The target is an HNH nuclease domain-containing protein from Symbiobacterium, possibly just one domain of it: MARVGRRGKRLRSADRRQERATHQLPCVCGCNAGPGEISRAHIIGRAYESVRNEDWNNLPACWWLHRWLDSEPEGIRCKRSLHALAVGLGRRLEAGDVQPLLRECGYYDWRRRAGGGGP

The starting binder is a 94-residue minibinder: MAELYIKMLRVFKKYLGDDEDKVTELAHEVFMHFAKHYKHLSPESAKKEIRKGFRPYLRRKLKFLAGDRLSPEEIEEIVNELVKLAEEYLEENQ

Modelled complex:
Amino acid sequence: MARVGRRGKRLRSADRRQERATHQLPCVCGCNAGPGEISRAHIIGRAYESVRNEDWNNLPACWWLHRWLDSEPEGIRCKRSLHALAVGLGRRLEAGDVQPLLRECGYYDWRRRAGGGGP
Amino acid sequence: MAELYIKMLRVFKKYLGDDEDKVTELAHEVFMHFAKHYKHLSPESAKKEIRKGFRPYLRRKLKFLAGDRLSPEEIEEIVNELVKLAEEYLEENQ
Repeated sequence: MARVGRRGKRLRSADRRQERATHQLPCVCGCNAGPGEISRAHIIGRAYESVRNEDWNNLPACWWLHRWLDSEPEGIRCKRSLHALAVGLGRRLEAGDVQPLLRECGYYDWRRRAGGGGP
Repeated sequence: MAELYIKMLRVFKKYLGDDEDKVTELAHEVFMHFAKHYKHLSPESAKKEIRKGFRPYLRRKLKFLAGDRLSPEEIEEIVNELVKLAEEYLEENQ
């Protein structure tokens, strides 16, 4: 039997709760992505189990936002800024918290150039 | 809080704008420190605590992290701008 320990079972349960919660929220960037298009973008990478499932660490993000945050230099820097904001607020970031920073970091201009349209 | 962060970021961009990584790291460092130690202060205690604690912190941190890029005059200008932003935030968020 490959029985998962109590820590592993609690982590998987927390993962499922956060997955359900995040997928029901609109993308923080303000686009029209539907629930099936929303994923969990981690501010601090998911390998860091102690914060993986904290509300402040999980952004509801469409494919374009998730890709930008993980792949583009401006997006990676923006994640550092989002970390400061998220810890300062101590809760899940909402569209109003995030959009001014995304604009400051060039996300919307990048998204238009990459073919993702604009919200 | 996002407005305060963005304003702090813009202060650092004014002096270090060609080094976007450094700008981000400085804004992150300063904002995290403010949020941890100062964001809950009442307006009545804010001026004293900022003068006694936040202002010296800012001088030390900027000299350590960016002293090879910033003159002492520029450091003091940045400190004054950041202190103004911090005081304005505390006044508005009673």

The site is a helical surface of the target, with Ala84, Leu85, Val87 and Leu101 flanked by charged Arg77, Arg80 and Glu104. The binder faces it with its first two helices. Below, residues numbered 77 or higher are the target's and the rest are the binder's. All structures and binding effects here are computed, not observed.

Q: Binder Arg10 forms a salt bridge with target Glu104, Glu20 forms one with Arg77, and Glu25 has no steady contact. Does p.Arg10Lys/p.Glu20Asp/p.Glu25Lys make the association less stable?

A: Yes, it is predicted to be far less stable, with no reliable pose. Shorter side chains may strain both bridges, but the step does not separate the changes.

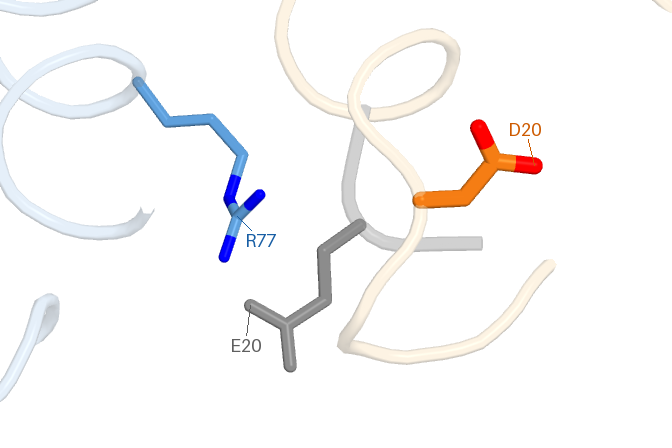
p.Glu20Asp by target Arg77, overlaid on the earlier pose, with the old side chain gray, the new one orange and the target blue. Here and below, any dashes link polar atoms that lie close in one sampled model; a bond that most other predictions lack is treated as absent in the text.

Q: Leu9 grazes target Glu104, Arg10 pairs with it, and Glu25 is free. Does p.Leu9Arg/p.Arg10His/p.Glu25Arg make a better or a worse binder?

A: A far worse one, by prediction, and its placement is uncertain. Histidine, short and mostly neutral, may be a poor partner for Glu104.

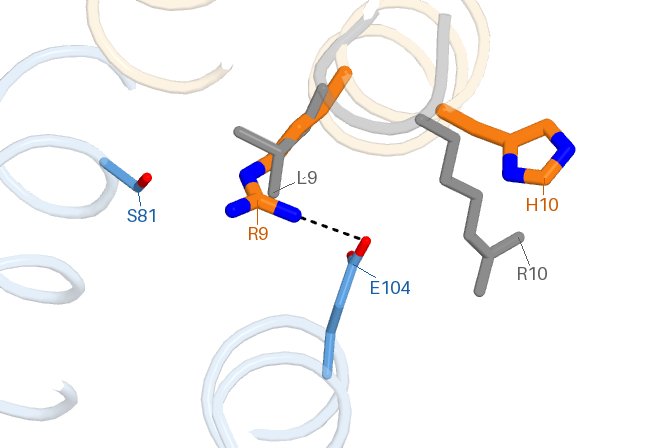
p.Leu9Arg/p.Arg10His with target Ser81 and Glu104.

Q: Met32, in helix 2, rests against target Ala84 and Val87. Would ordering p.Met32Leu give me a better binder?

A: Yes, a better one is predicted, and it becomes the current lead. Leucine touches the same two residues, and its less flexible side chain probably fits this nonpolar patch more snugly.

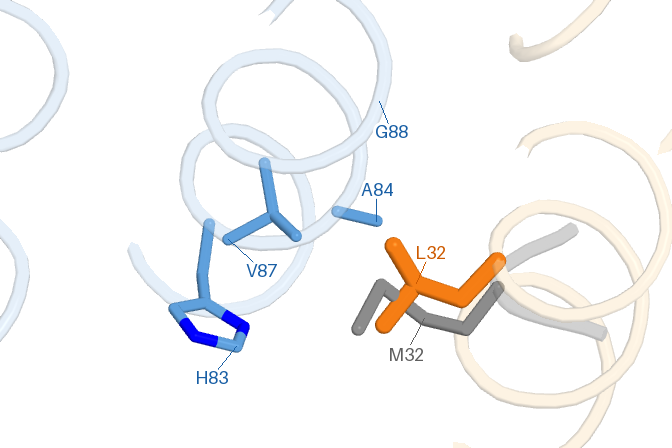
p.Met32Leu with target His83, Ala84, Val87 and Gly88.

Q: Tyr5 hydrogen-bonds to target Ser81 and touches Ala84 and Leu101, Glu20 pairs with Arg77, and Lys39 bonds to Gly88's backbone. If built, would p.Tyr5Phe/p.Glu20Asp/p.Lys39Ala beat the current lead?

A: Probably not; it is predicted to fall far short, with no dependable pose. Two hydrogen-bonding groups vanish and an acid shortens, so the cause is unclear.

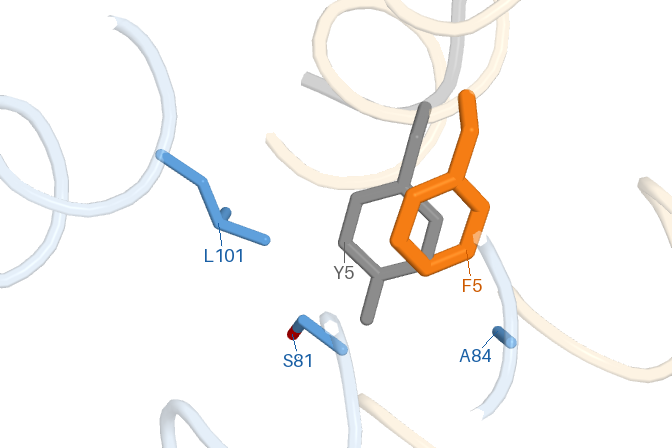
p.Tyr5Phe with target Ser81, Ala84 and Leu101.

Q: Met1 touches target Leu89, Asp21 pairs with Arg77, and Leu32 covers Ala84 and Val87. Does p.Met1Gln/p.Asp21Tyr/p.Leu32Met destabilize the association?

A: Yes, greatly, in the prediction, and no convincing complex emerges. Methionine at 32 allowed docking earlier, so losing the salt bridge or the nonpolar Met1 probably contributes.

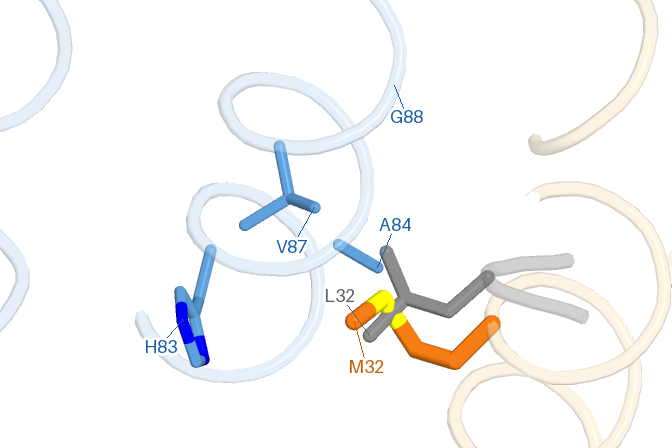
p.Leu32Met with target His83, Ala84, Val87 and Gly88.

Q: Ala2 touches target Leu85, His28 lies against Arg80 and Ala84 while hydrogen-bonding to His83, and Ser45 is off the interface. Is p.Ala2Val/p.His28Tyr/p.Ser45Glu a better or a worse binder?

A: A better one, as modelled, and all three changes carry forward. Val2 also reaches Asp97 and Pro100. Tyr28 retains histidine's contacts and adds packing against His83, while Glu45 stays clear. Fuller packing may explain the gain, though no change is isolated.

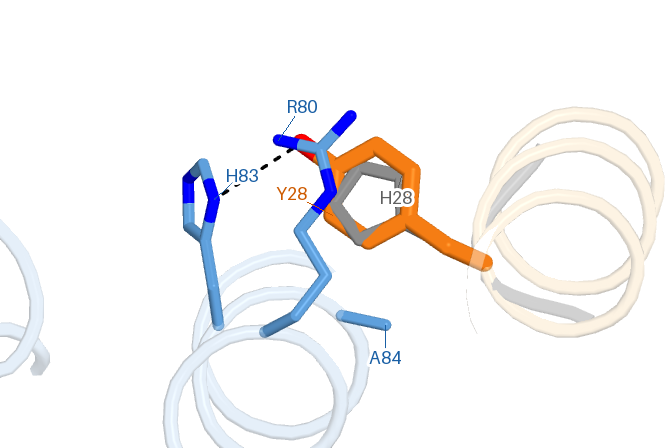
p.His28Tyr with target Arg80, His83 and Ala84.

Q: Tyr5 bonds to target Ser81 amid Ala84, Leu85 and Leu101, Glu20 pairs with Arg77, and Glu29 brushes Arg80. Would ordering p.Tyr5Ala/p.Glu20Asp/p.Glu29Lys get me a better binder?

A: No, a far worse one is expected, without a trustworthy pose. Alanine probably leaves a hollow where the ring sat, and Lys29 may repel Arg80.

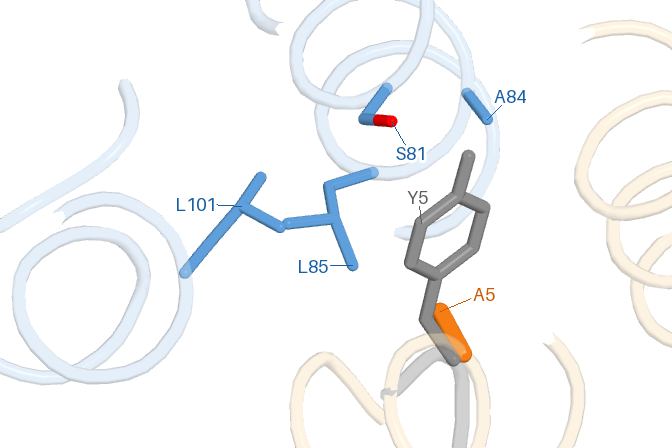
p.Tyr5Ala, overlaid on the earlier pose, with target Ser81, Ala84, Leu85 and Leu101.

Q: Ile6 contacts target Pro100, Leu101 and Glu104, Tyr28 spans Arg80, His83 and Ala84, and Leu32 meets Ala84 and Val87. Would p.Ile6Trp/p.Tyr28Glu/p.Leu32Phe outdo the current lead?

A: Probably not; predicted binding is far weaker and the pose unresolved. Two bulky rings may crowd the interface just as Tyr28's ring is lost.

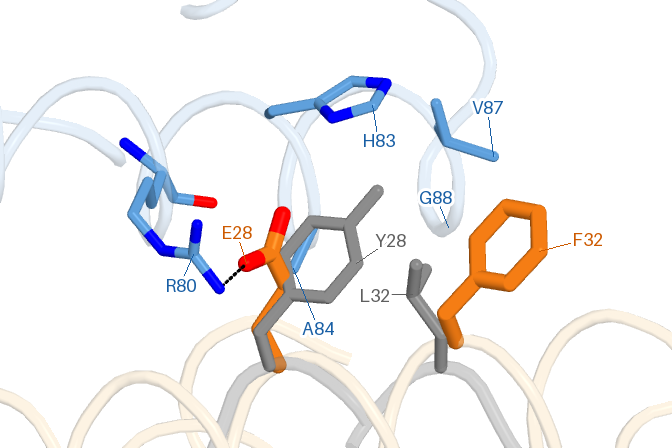
p.Tyr28Glu/p.Leu32Phe with target Arg80, His83, Ala84, Val87 and Gly88.

Q: Ile6 sits against target Pro100, Leu101 and Glu104, Glu20 pairs with Arg77, and Leu65 is away in helix 3. Does p.Ile6Val/p.Glu20Gln/p.Leu65Met make the association less stable?

A: No, it is computed to be more stable, and this becomes the current lead. Val6 keeps all three neighbors, Gln20 touches Arg77 without a salt bridge, and Met65 makes no steady contact. Binder Glu25 gains a bridge to Arg80, perhaps through a small shift in seating. Which change helps is unknown.

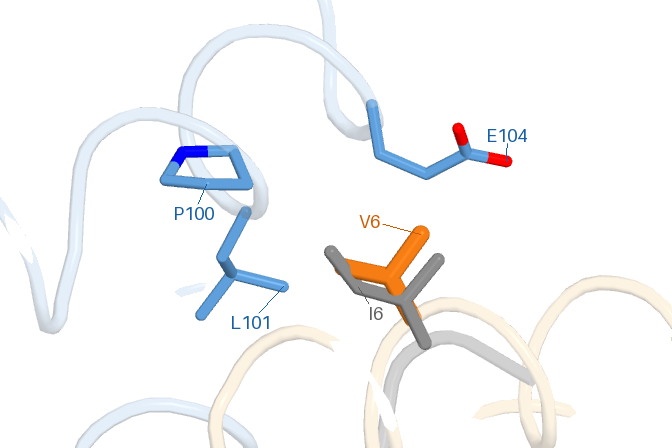
p.Ile6Val with target Pro100, Leu101 and Glu104.

Q: Phe31, in helix 2, presses on target Ala84 and Leu85. Does p.Phe31Val give a better or a worse binder?

A: A far worse one is predicted. Valine has no steady contact, and binder Met1 loses Leu89. A long nonpolar side chain seems necessary to reach this part of the target.

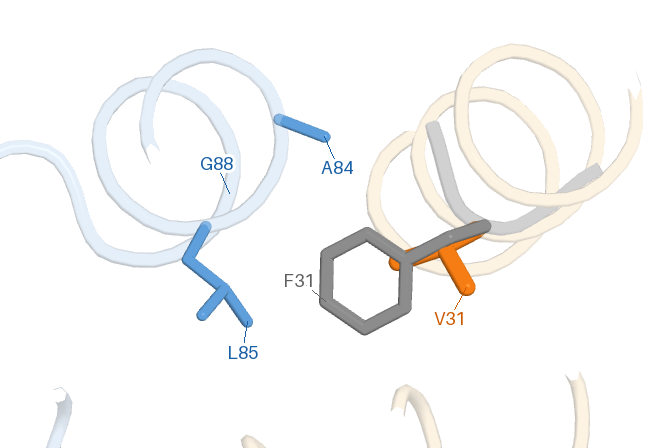
p.Phe31Val with target Ala84, Leu85 and Gly88.

Q: Tyr28 lies across target Arg80, His83 and Ala84 and hydrogen-bonds to His83. Would ordering p.Tyr28Leu give me a better binder?

A: No, the model gives a far worse one. Leucine keeps only Arg80. Binder Tyr5 also loses Ala84 and Leu85, and Thr24 loses Arg80, suggesting that position 28 helps seat both helices.

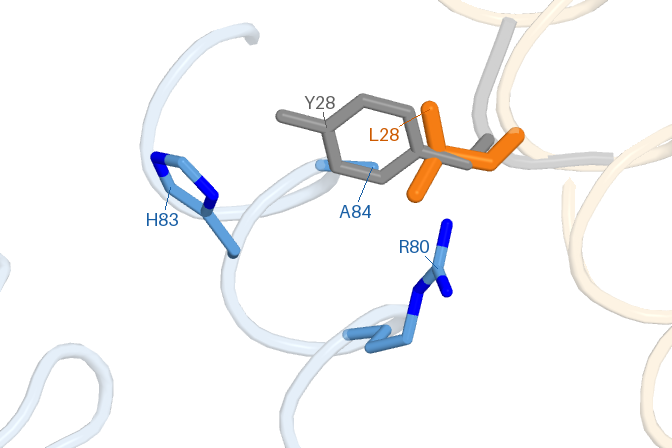
p.Tyr28Leu with target Arg80, His83 and Ala84.

Q: Lys39, in a loop, hydrogen-bonds to the backbone of target Gly88. If built, would p.Lys39Val beat the current lead?

A: Probably not; they are predicted to be about even, and Lys39 stays. Valine loses the contact at little cost, perhaps because water competes well for a bond at the interface's edge.

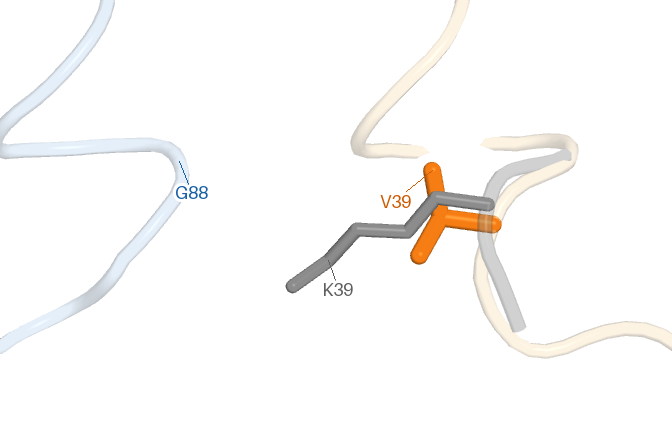
p.Lys39Val with target Gly88.

Q: Tyr28 packs against target Arg80, His83 and Ala84, bonding to His83. Does p.Tyr28Trp make the association less stable?

A: Yes, far less stable in the calculation. Tryptophan touches Arg80 and Ala84 but loses His83 entirely. Its larger ring system probably cannot put a polar group in the same place.

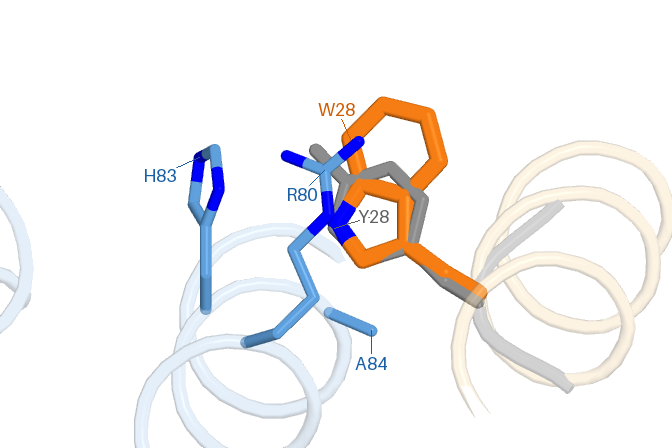
p.Tyr28Trp with target Arg80, His83 and Ala84.

Q: Glu3 grazes target Pro100, Leu9 grazes Leu101 and Glu104, and Ala35 grazes Gly88. Is p.Glu3Gln/p.Leu9Glu/p.Ala35Gly a better or a worse binder?

A: Far worse, by prediction, with no settled pose. Such light contacts do not explain it. Glu9 may repel Glu104, or glycine may loosen helix 2.

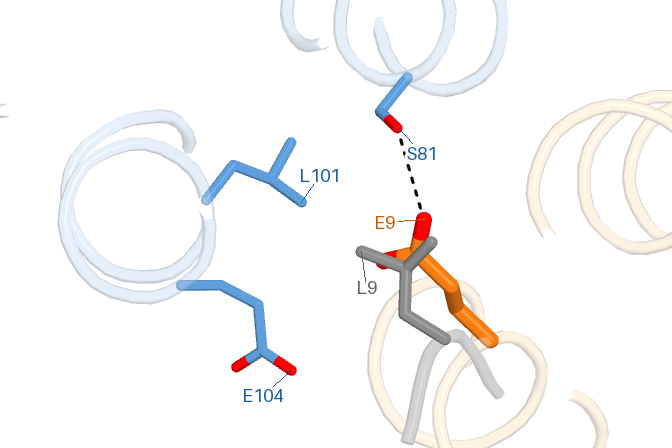
p.Leu9Glu with target Ser81, Leu101 and Glu104.

Q: Val2 nestles among target Leu85, Asp97, Pro100 and Leu101, while Phe31 and Leu32 cover Ala84, Leu85 and Val87. Would ordering p.Val2Ser/p.Phe31Tyr/p.Leu32Phe get me a better binder?

A: No, a far worse one is expected, and its docking is uncertain. Two new hydroxyls on largely nonpolar surface, or extra bulk at 32, could be responsible.

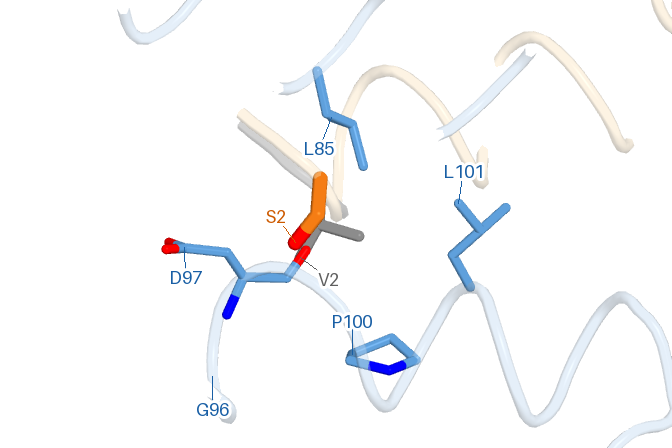
p.Val2Ser, overlaid on the earlier pose, with target Leu85, Gly96, Asp97, Pro100 and Leu101.

Q: Tyr28 touches target Arg80, His83 and Ala84, with its hydrogen bond to His83. If built, would p.Tyr28Phe beat the current lead?

A: Probably not; it is predicted to fall short, though by less than leucine or tryptophan. Phenylalanine keeps all three packing partners but lacks the hydrogen bond, so ring shape and hydroxyl both appear to count.

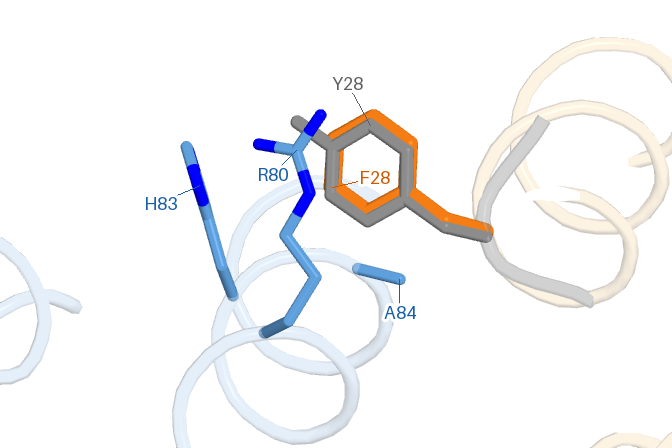
p.Tyr28Phe with target Arg80, His83 and Ala84.

The best design carries p.Ala2Val/p.Ile6Val/p.Glu20Gln/p.His28Tyr/p.Met32Leu/p.Ser45Glu/p.Leu65Met. It has a confidently modelled interface and is predicted to bind far better than the start: MVELYVKMLRVFKKYLGDDQDKVTELAYEVFLHFAKHYKHLSPEEAKKEIRKGFRPYLRRKLKFMAGDRLSPEEIEEIVNELVKLAEEYLEENQ

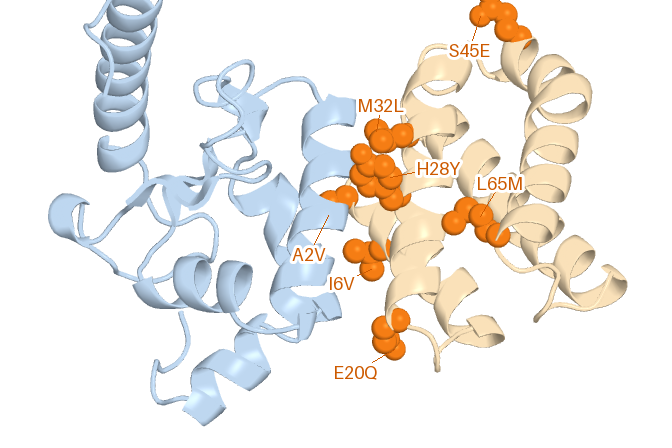
The final complex, target pale blue and binder pale orange, with side chains that differ from the start as orange spheres.

The predictions favor close nonpolar packing around target Ala84, Leu85 and Val87. The clearest preferences are binder Tyr28, with a ring that fits and a hydroxyl for His83, Phe31 for its reach, and leucine over methionine at 32. On helix 1, the best design places compact valines at 2 and 6 against Pro100 and Leu101, with Tyr5 bonding to Ser81, although these are never tested singly.

Around that center, the favored design matches charges: binder Arg10 and Lys13 face Glu104, Asp21 faces Arg77, and Glu25 faces Arg80. Position 20 can do without its charge, and Lys39 appears dispensable.

The predictions argue against leucine, tryptophan or phenylalanine at 28 and valine at 31. Aspartate at 20, phenylalanine at 32, charges at 9, positive charges at 25 and replacements for Tyr5 or Arg10 also warrant caution, but each appears only alongside other changes.